The starting design is a nanobody that sits against a helix and neighbouring strands of its target, an acetolactate synthase 3 regulatory subunit domain protein from Maricaulaceae. Nothing here is measured in the laboratory: structures and binding effects alike are computed predictions.

Target sequence: MTDTIEIAFRPAEGSVLRLIGLVERRGFEVRGLDLPAMRPDADARLKLSVRSREPGRSLETLGAQIARTHGVIGVQTRPAQAIAEGAS

Starting nanobody: QVQLVESGGGLVQAGGSLRLSCAASGFISSNSTSGWYRQAPGKEREFVAAINRFDGYTYYADSVKGRFTISRDNAKNTVYLQMNSLKPEDTAVYYCAVANWYLPRGTGRYDYWGQGTQVTVSS

In silico complex, binder last:
């Protein structure tokens, strides 16, 4: 059972590695990754399945930190537990 | 489904003030972004201001900095735009918008839009 983060971003050299590195440095383990083929003239999407390494880490805080990264267009966080998609 | 209802528009003299409200119903993500856009006749819709629900961070277009203030009341699910020192060029239909994404700088694709409220600033 993992949290998910979806990141919309403009591709640039090293963008994907920097985003993954940020997630890991903030104390979240990356458990899965989905990156559809990127095109140089289009925005890209990166979906990560993550797990906090320690209790009490905020997925929403991580989402805000990612959003401030160069080239990021938007971030959507979905916690694994309390609010299922479409529940309320 | 998120529904947005703007209110508070009207006619005001130059130099005056007006406060717009945007009430939201439906699911709003904790990392959502609320924004105001405006469109004058014959012009493209332009960004005015935005606020993130989670951390309250705000963004403003250069043309309104120092005059407009965006704020929120999360308990009422409402976002406000306080417009001071109004000028005739602020005349436009003002639209509230919400994205269930954290949008850096407040710009990007908004998923839900209100119907708009007219603001008219007379000379």

Residues are numbered sequentially along each chain, without an antibody scheme, and all changes are in the binder. Its CDR3 loop lays W101 across the target's strands, while Y102 rests on the helix and pairs its backbone with that of target V75. In CDR2, F54 lies against the helix and D55 forms a salt bridge with target R68. In CDR1, S30 and N31 hydrogen-bond to target E60. Each variant is compared with the baseline, the best design up to that point.

What happens with F to Y at position 54 and Y to H at position 102? F54 lies against target E60 and T61, while Y102 covers target A64 and A67 and hydrogen-bonds to R68 and V75.

The variant is predicted to bind much more weakly, and it has no reliable placement on the target. Both rings become more polar, which may suit the helix poorly, but their effects cannot be separated.

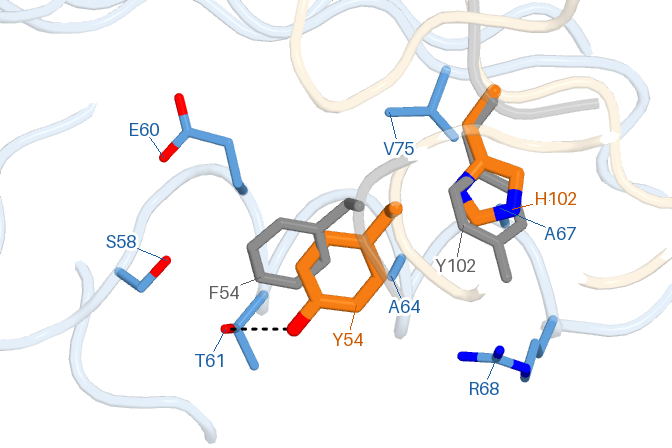
F to Y at position 54 and Y to H at position 102 near target E60, T61, A64 and R68, with old side chains gray, new ones orange and target residues blue. In every panel, a dashed line is a polar contact in that particular model; the discussion ignores those that don't recur across predictions.

How does W to F at position 101 fare? The tryptophan spreads over target E6, R45, G74, V75 and Q76.

Predicted binding is far weaker, with no dependable pose. Phenylalanine is still aromatic, so the likely problem is that its smaller ring cannot cover this broad patch.

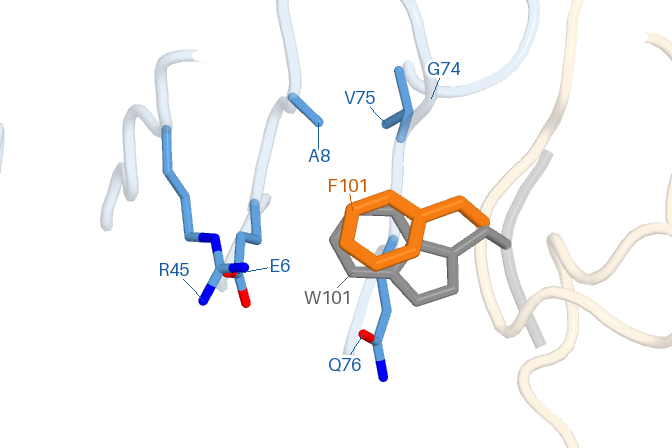
W to F at position 101, with target E6, R45, G74, V75 and Q76.

What follows from N to R at position 31 with D to E at position 55? N31 touches target E60 and hydrogen-bonds to its backbone and to T77. D55 pairs with target R68.

This variant is expected to bind much more weakly, and its position is uncertain. Both replacements are longer and may overshoot close polar partners, even though glutamate keeps the negative charge.

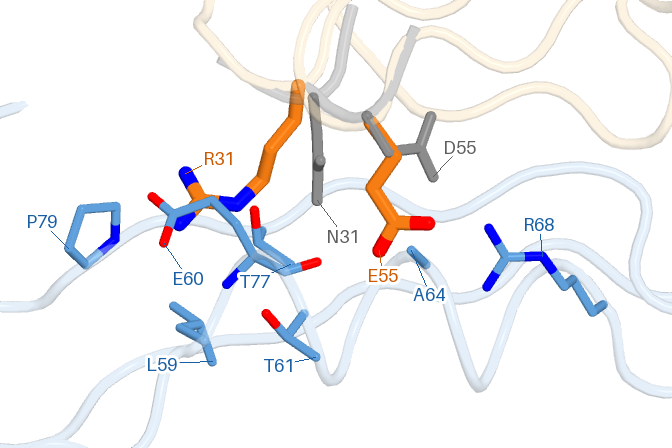
N to R at position 31 and D to E at position 55, overlaid on the baseline pose near target E60, R68 and T77.

What about F to I at position 54 and Y to G at position 102? The existing rings cover the target helix, F54 at E60 and T61, and Y102 at A64 and A67.

Modelled binding is much weaker, and no clear complex emerges. Losing either ring could be responsible, and glycine may also loosen the backbone that pairs with target V75.

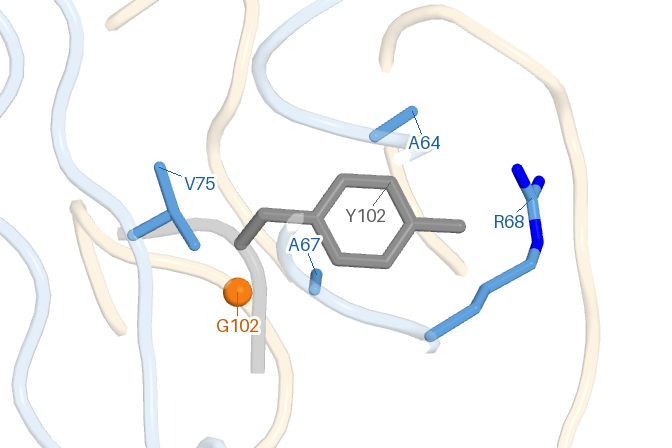
Y to G at position 102, overlaid on the baseline pose with target A64, A67, R68 and V75.

What does Y to D at position 57 do? The tyrosine only grazes target R68.

The nanobody is predicted to bind far more weakly and cannot be placed with confidence. An acid near arginine looks attractive on paper, and the slight original contact does not explain the loss.

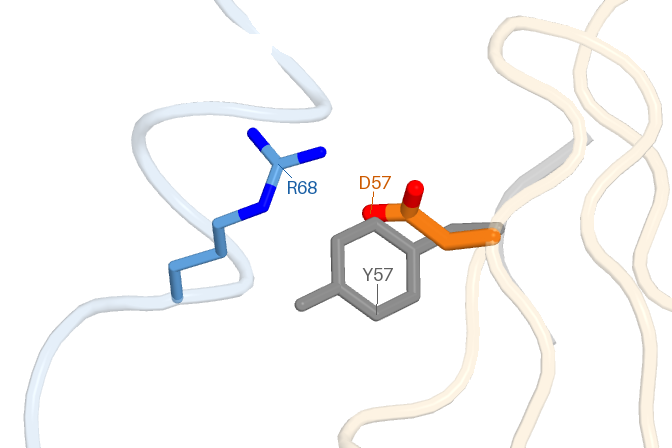
Y to D at position 57, overlaid on the baseline pose beside target R68.

How does R to N at position 53 compare? This CDR2 arginine has no lasting contact with the target.

The variant is predicted to bind more tightly and becomes the baseline. N53 has no lasting contact either, so any benefit is probably indirect, perhaps through loop shape or reduced positive charge on the loop facing target R68.

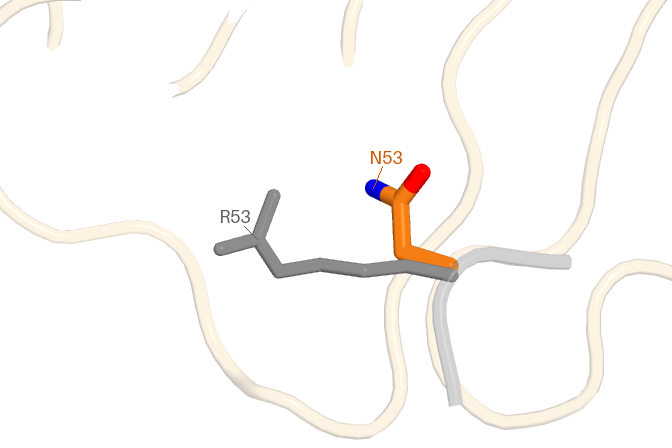
R to N at position 53, with no target residue close enough to draw.

With N53 carried forward, what comes of N to S at position 100 and L to R at position 103? N100 hydrogen-bonds through its backbone to target Q76, and L103 brushes target I73 and G74.

Computed binding is much weaker, with no trustworthy pose. Serine could in principle keep a backbone bond, which casts suspicion on a charge beside the target's nonpolar I73, but neither change is tested alone.

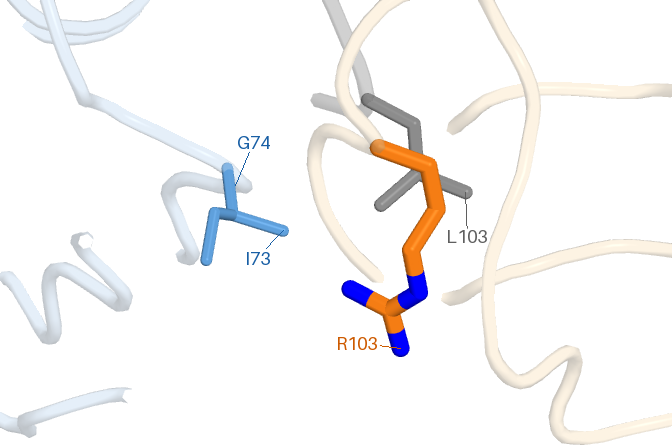
L to R at position 103, overlaid on the baseline pose near target I73 and G74.

What is the effect of N to Q at position 31? In this baseline, N31 sits against target E60 and hydrogen-bonds to its backbone.

The variant is predicted to bind much more weakly, and its placement is unresolved. Glutamine offers the same amide one carbon farther out, suggesting that this site needs a short side chain.

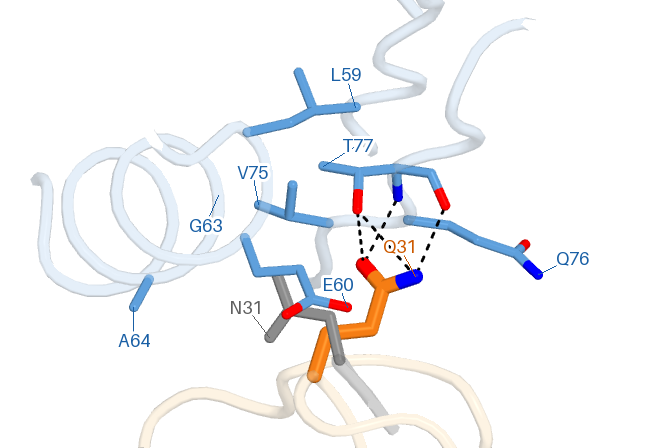
N to Q at position 31, with target L59, E60 and T77.

How do F to H at position 54 and L to H at position 103 fare together? F54 rests on target E60 and T61, and L103 lightly touches target I73 and G74.

Expected binding falls sharply, leaving no reliable pose to inspect. Replacing hydrophobic side chains with polar rings may weaken packing at either site.

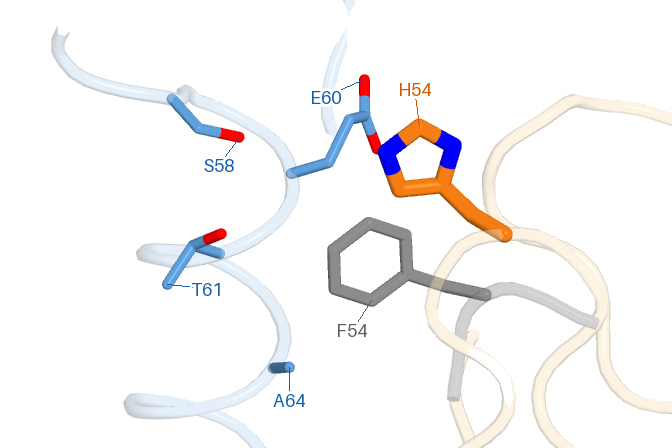
F to H at position 54, with target S58, E60, T61 and A64.

What happens with Y to F at position 57? In the current baseline, the tyrosine leans against target R68.

Predicted binding is about the same, so the baseline keeps Y57. F57 makes no persistent target contact, which suggests that neither the hydroxyl nor the packing against R68 contributes much.

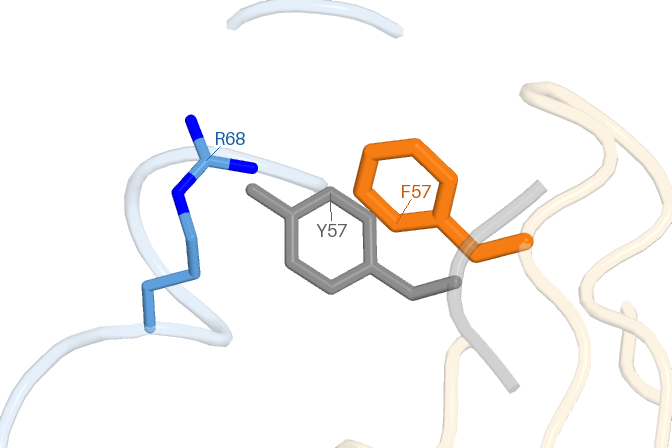
Y to F at position 57, beside target R68.

What about F to L at position 27? This CDR1 phenylalanine has no consistent partner on the target.

The variant is predicted to bind about as tightly as the baseline and is not carried forward. Leucine also finds no partner, consistent with a mild change outside the interface.

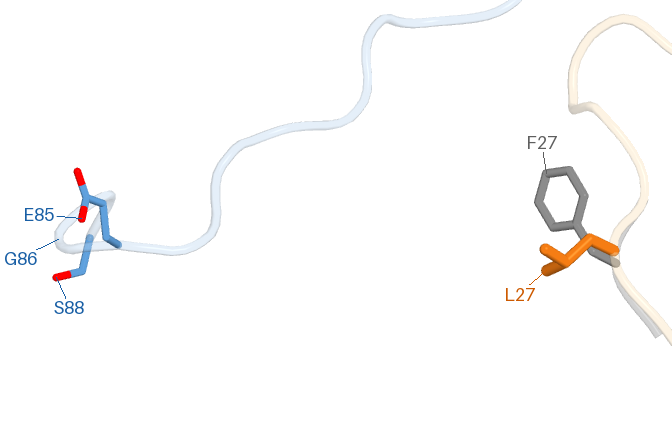
F to L at position 27, with target E85, G86 and S88.

What results from F to K at position 27 with D to Y at position 55? F27 makes no sustained contact, whereas D55 forms the salt bridge with target R68.

The pair gives far weaker predicted binding and no settled pose. Removing the acid opposite R68 is the plainest explanation, although lysine could also disturb CDR1.

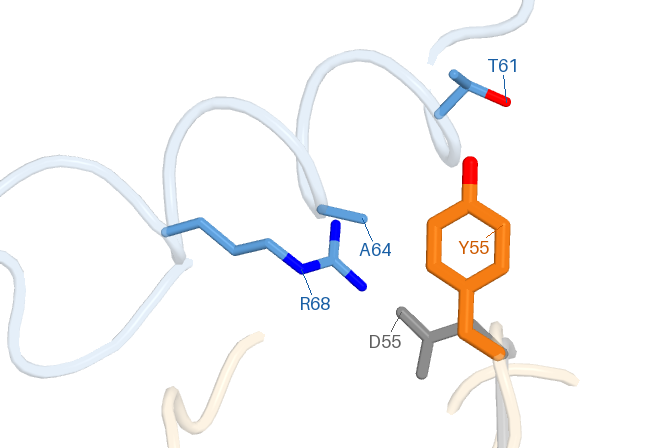
D to Y at position 55, overlaid on the baseline pose with target T61, A64 and R68.

How does the binder respond to F to T at position 27 and Y to K at position 102? F27 lacks a regular partner, while Y102 engages target A64, A67, R68 and V75.

It is predicted to bind much more weakly, with an uncertain position. Flexible, charged lysine seems a poor substitute for a ring lying on alanines beside an arginine, though the threonine may contribute too.

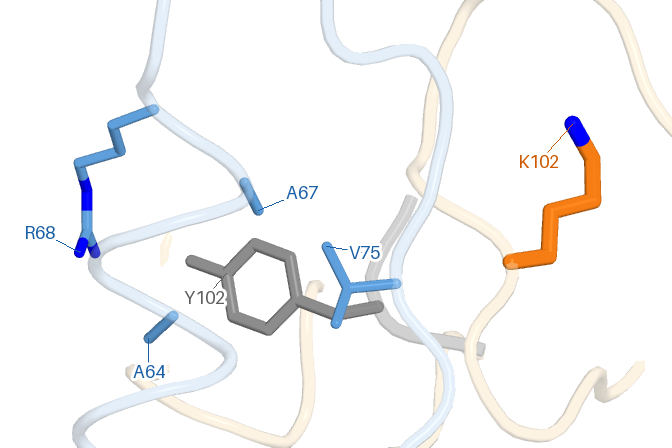
Y to K at position 102, overlaid on the baseline pose with target A64, A67, R68 and V75.

What follows from N to E at position 100 and R to W at position 109? N100 makes its backbone hydrogen bond to target Q76, and R109 has no stable target contact.

Together they are predicted to make the nanobody bind more tightly, and both enter the baseline. E100 keeps the backbone bond, while W109 settles against target A8 and I73. This added hydrophobic contact is a plausible source of the gain, but its share cannot be separated from that of E100.

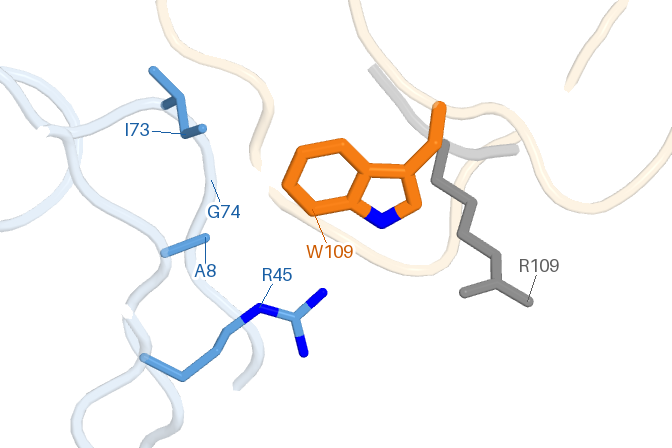
R to W at position 109, with target A8, R45, I73 and G74.

What do Y to R at position 57 and P to G at position 104 do? Y57 lies against target R68, and P104 against target A67 and I73.

This variant is expected to bind far more weakly. R57 presses against target R68, bringing like charges together. G104 gains a backbone hydrogen bond with target I73, and W109 now also reaches target R45, but the proline's packing is gone. Charge repulsion, a more flexible loop or the lost packing may outweigh the new contacts.

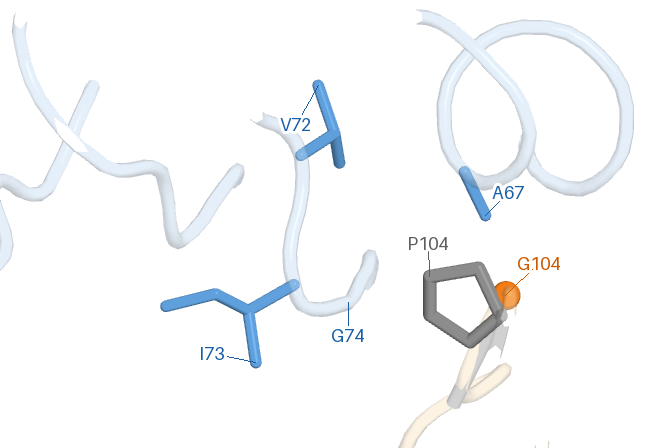
P to G at position 104, with target A67, V72, I73 and G74.

How do Y to F at position 102 and L to Y at position 103 compare with the baseline? Y102 covers the helix alanines and hydrogen-bonds to target R68 and V75, while L103 skims target I73 and G74.

Binding is predicted to be much weaker, and no convincing pose appears. Position 102 loses its hydroxyl as position 103 gains bulk and a polar tip, and either might unsettle CDR3.

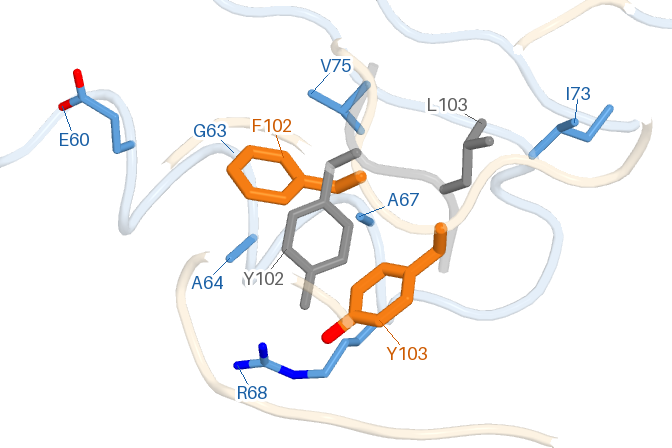
Y to F at position 102 and L to Y at position 103, with target A64, A67, R68, I73 and V75.

What happens when Y to R at position 57 comes with L to F at position 103? Y57 rests on target R68, and L103 makes only glancing contact with target I73 and G74.

The variant is predicted to bind more tightly, and both changes join the baseline. F103 still only grazes I73 and G74, R57 sits near the like charge of target R68, and binder Y102 loses its hydrogen bond to R68. These contacts do not explain the gain. R57 is evidently tolerable in this setting, which points toward the glycine at position 104 as the problem in the earlier pairing.

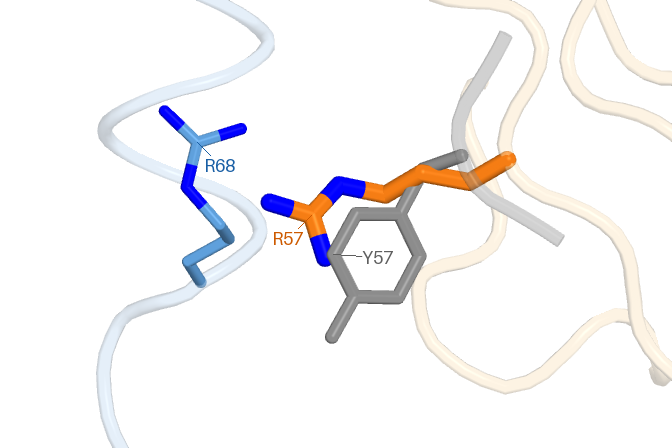
Y to R at position 57, beside target R68.

What comes of S to P at position 30 and P to Y at position 104? S30 now only brushes target E60, while P104 fits against target A67 and I73.

The variant is predicted to bind much more weakly, so the baseline stands. P30 has no lasting contact, and Y104 lies against target R68 instead of A67 and I73. Tyrosine may be too large for the proline's niche, although the new proline could also distort CDR1.

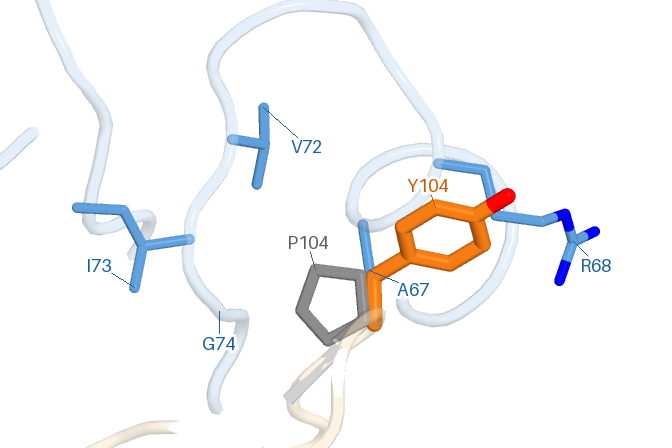
P to Y at position 104, with target A67, R68 and I73.

The best design overall carries R to N at position 53, Y to R at position 57, N to E at position 100, L to F at position 103 and R to W at position 109. It has a confidently modelled interface and is predicted to bind far more tightly than the starting nanobody.

Its sequence: QVQLVESGGGLVQAGGSLRLSCAASGFISSNSTSGWYRQAPGKEREFVAAINNFDGRTYYADSVKGRFTISRDNAKNTVYLQMNSLKPEDTAVYYCAVAEWYFPRGTGWYDYWGQGTQVTVSS

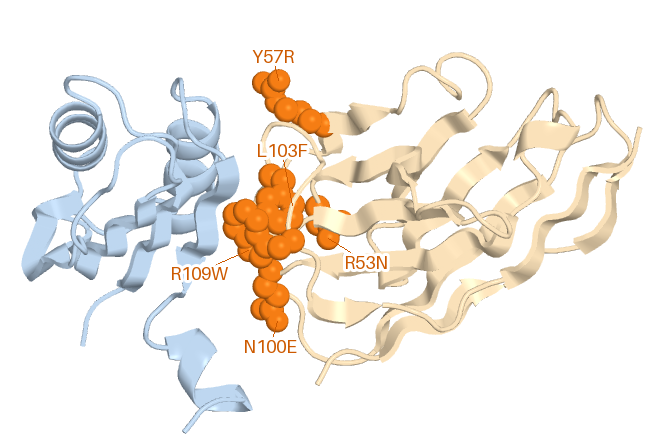
The whole final complex, with the target pale blue, the binder pale orange and side chains that differ from the start as orange spheres.

Against this target, the predictions favor a CDR3 that spans strands and helix with ring-shaped side chains. W101 covers the patch from target E6 and R45 to Q76, where phenylalanine falls short. Y102 lies on target A64 and A67, and compact P104 fits against A67 and I73. Backbone hydrogen bonds from binder positions 100 and 102 tie the loop to target Q76 and V75. W109 extends the hydrophobic contact to target A8 and I73, though its predicted benefit is seen only alongside E100.

Along the helix, the favored binder has a short amide at position 31 for target E60 and T77, phenylalanine at 54 for E60, T61 and A64, and aspartate at 55 for R68. The support for F54, D55, Y102 and P104 comes from paired changes and is therefore less direct. N53 and the combination of R57 with F103 are also favored, for reasons the contacts leave open. The predictions argue against shrinking W101, lengthening N31 or placing aspartate at 57 and, more tentatively, against making position 54 polar, putting polar or charged groups at 103, or replacing D55, Y102 or P104.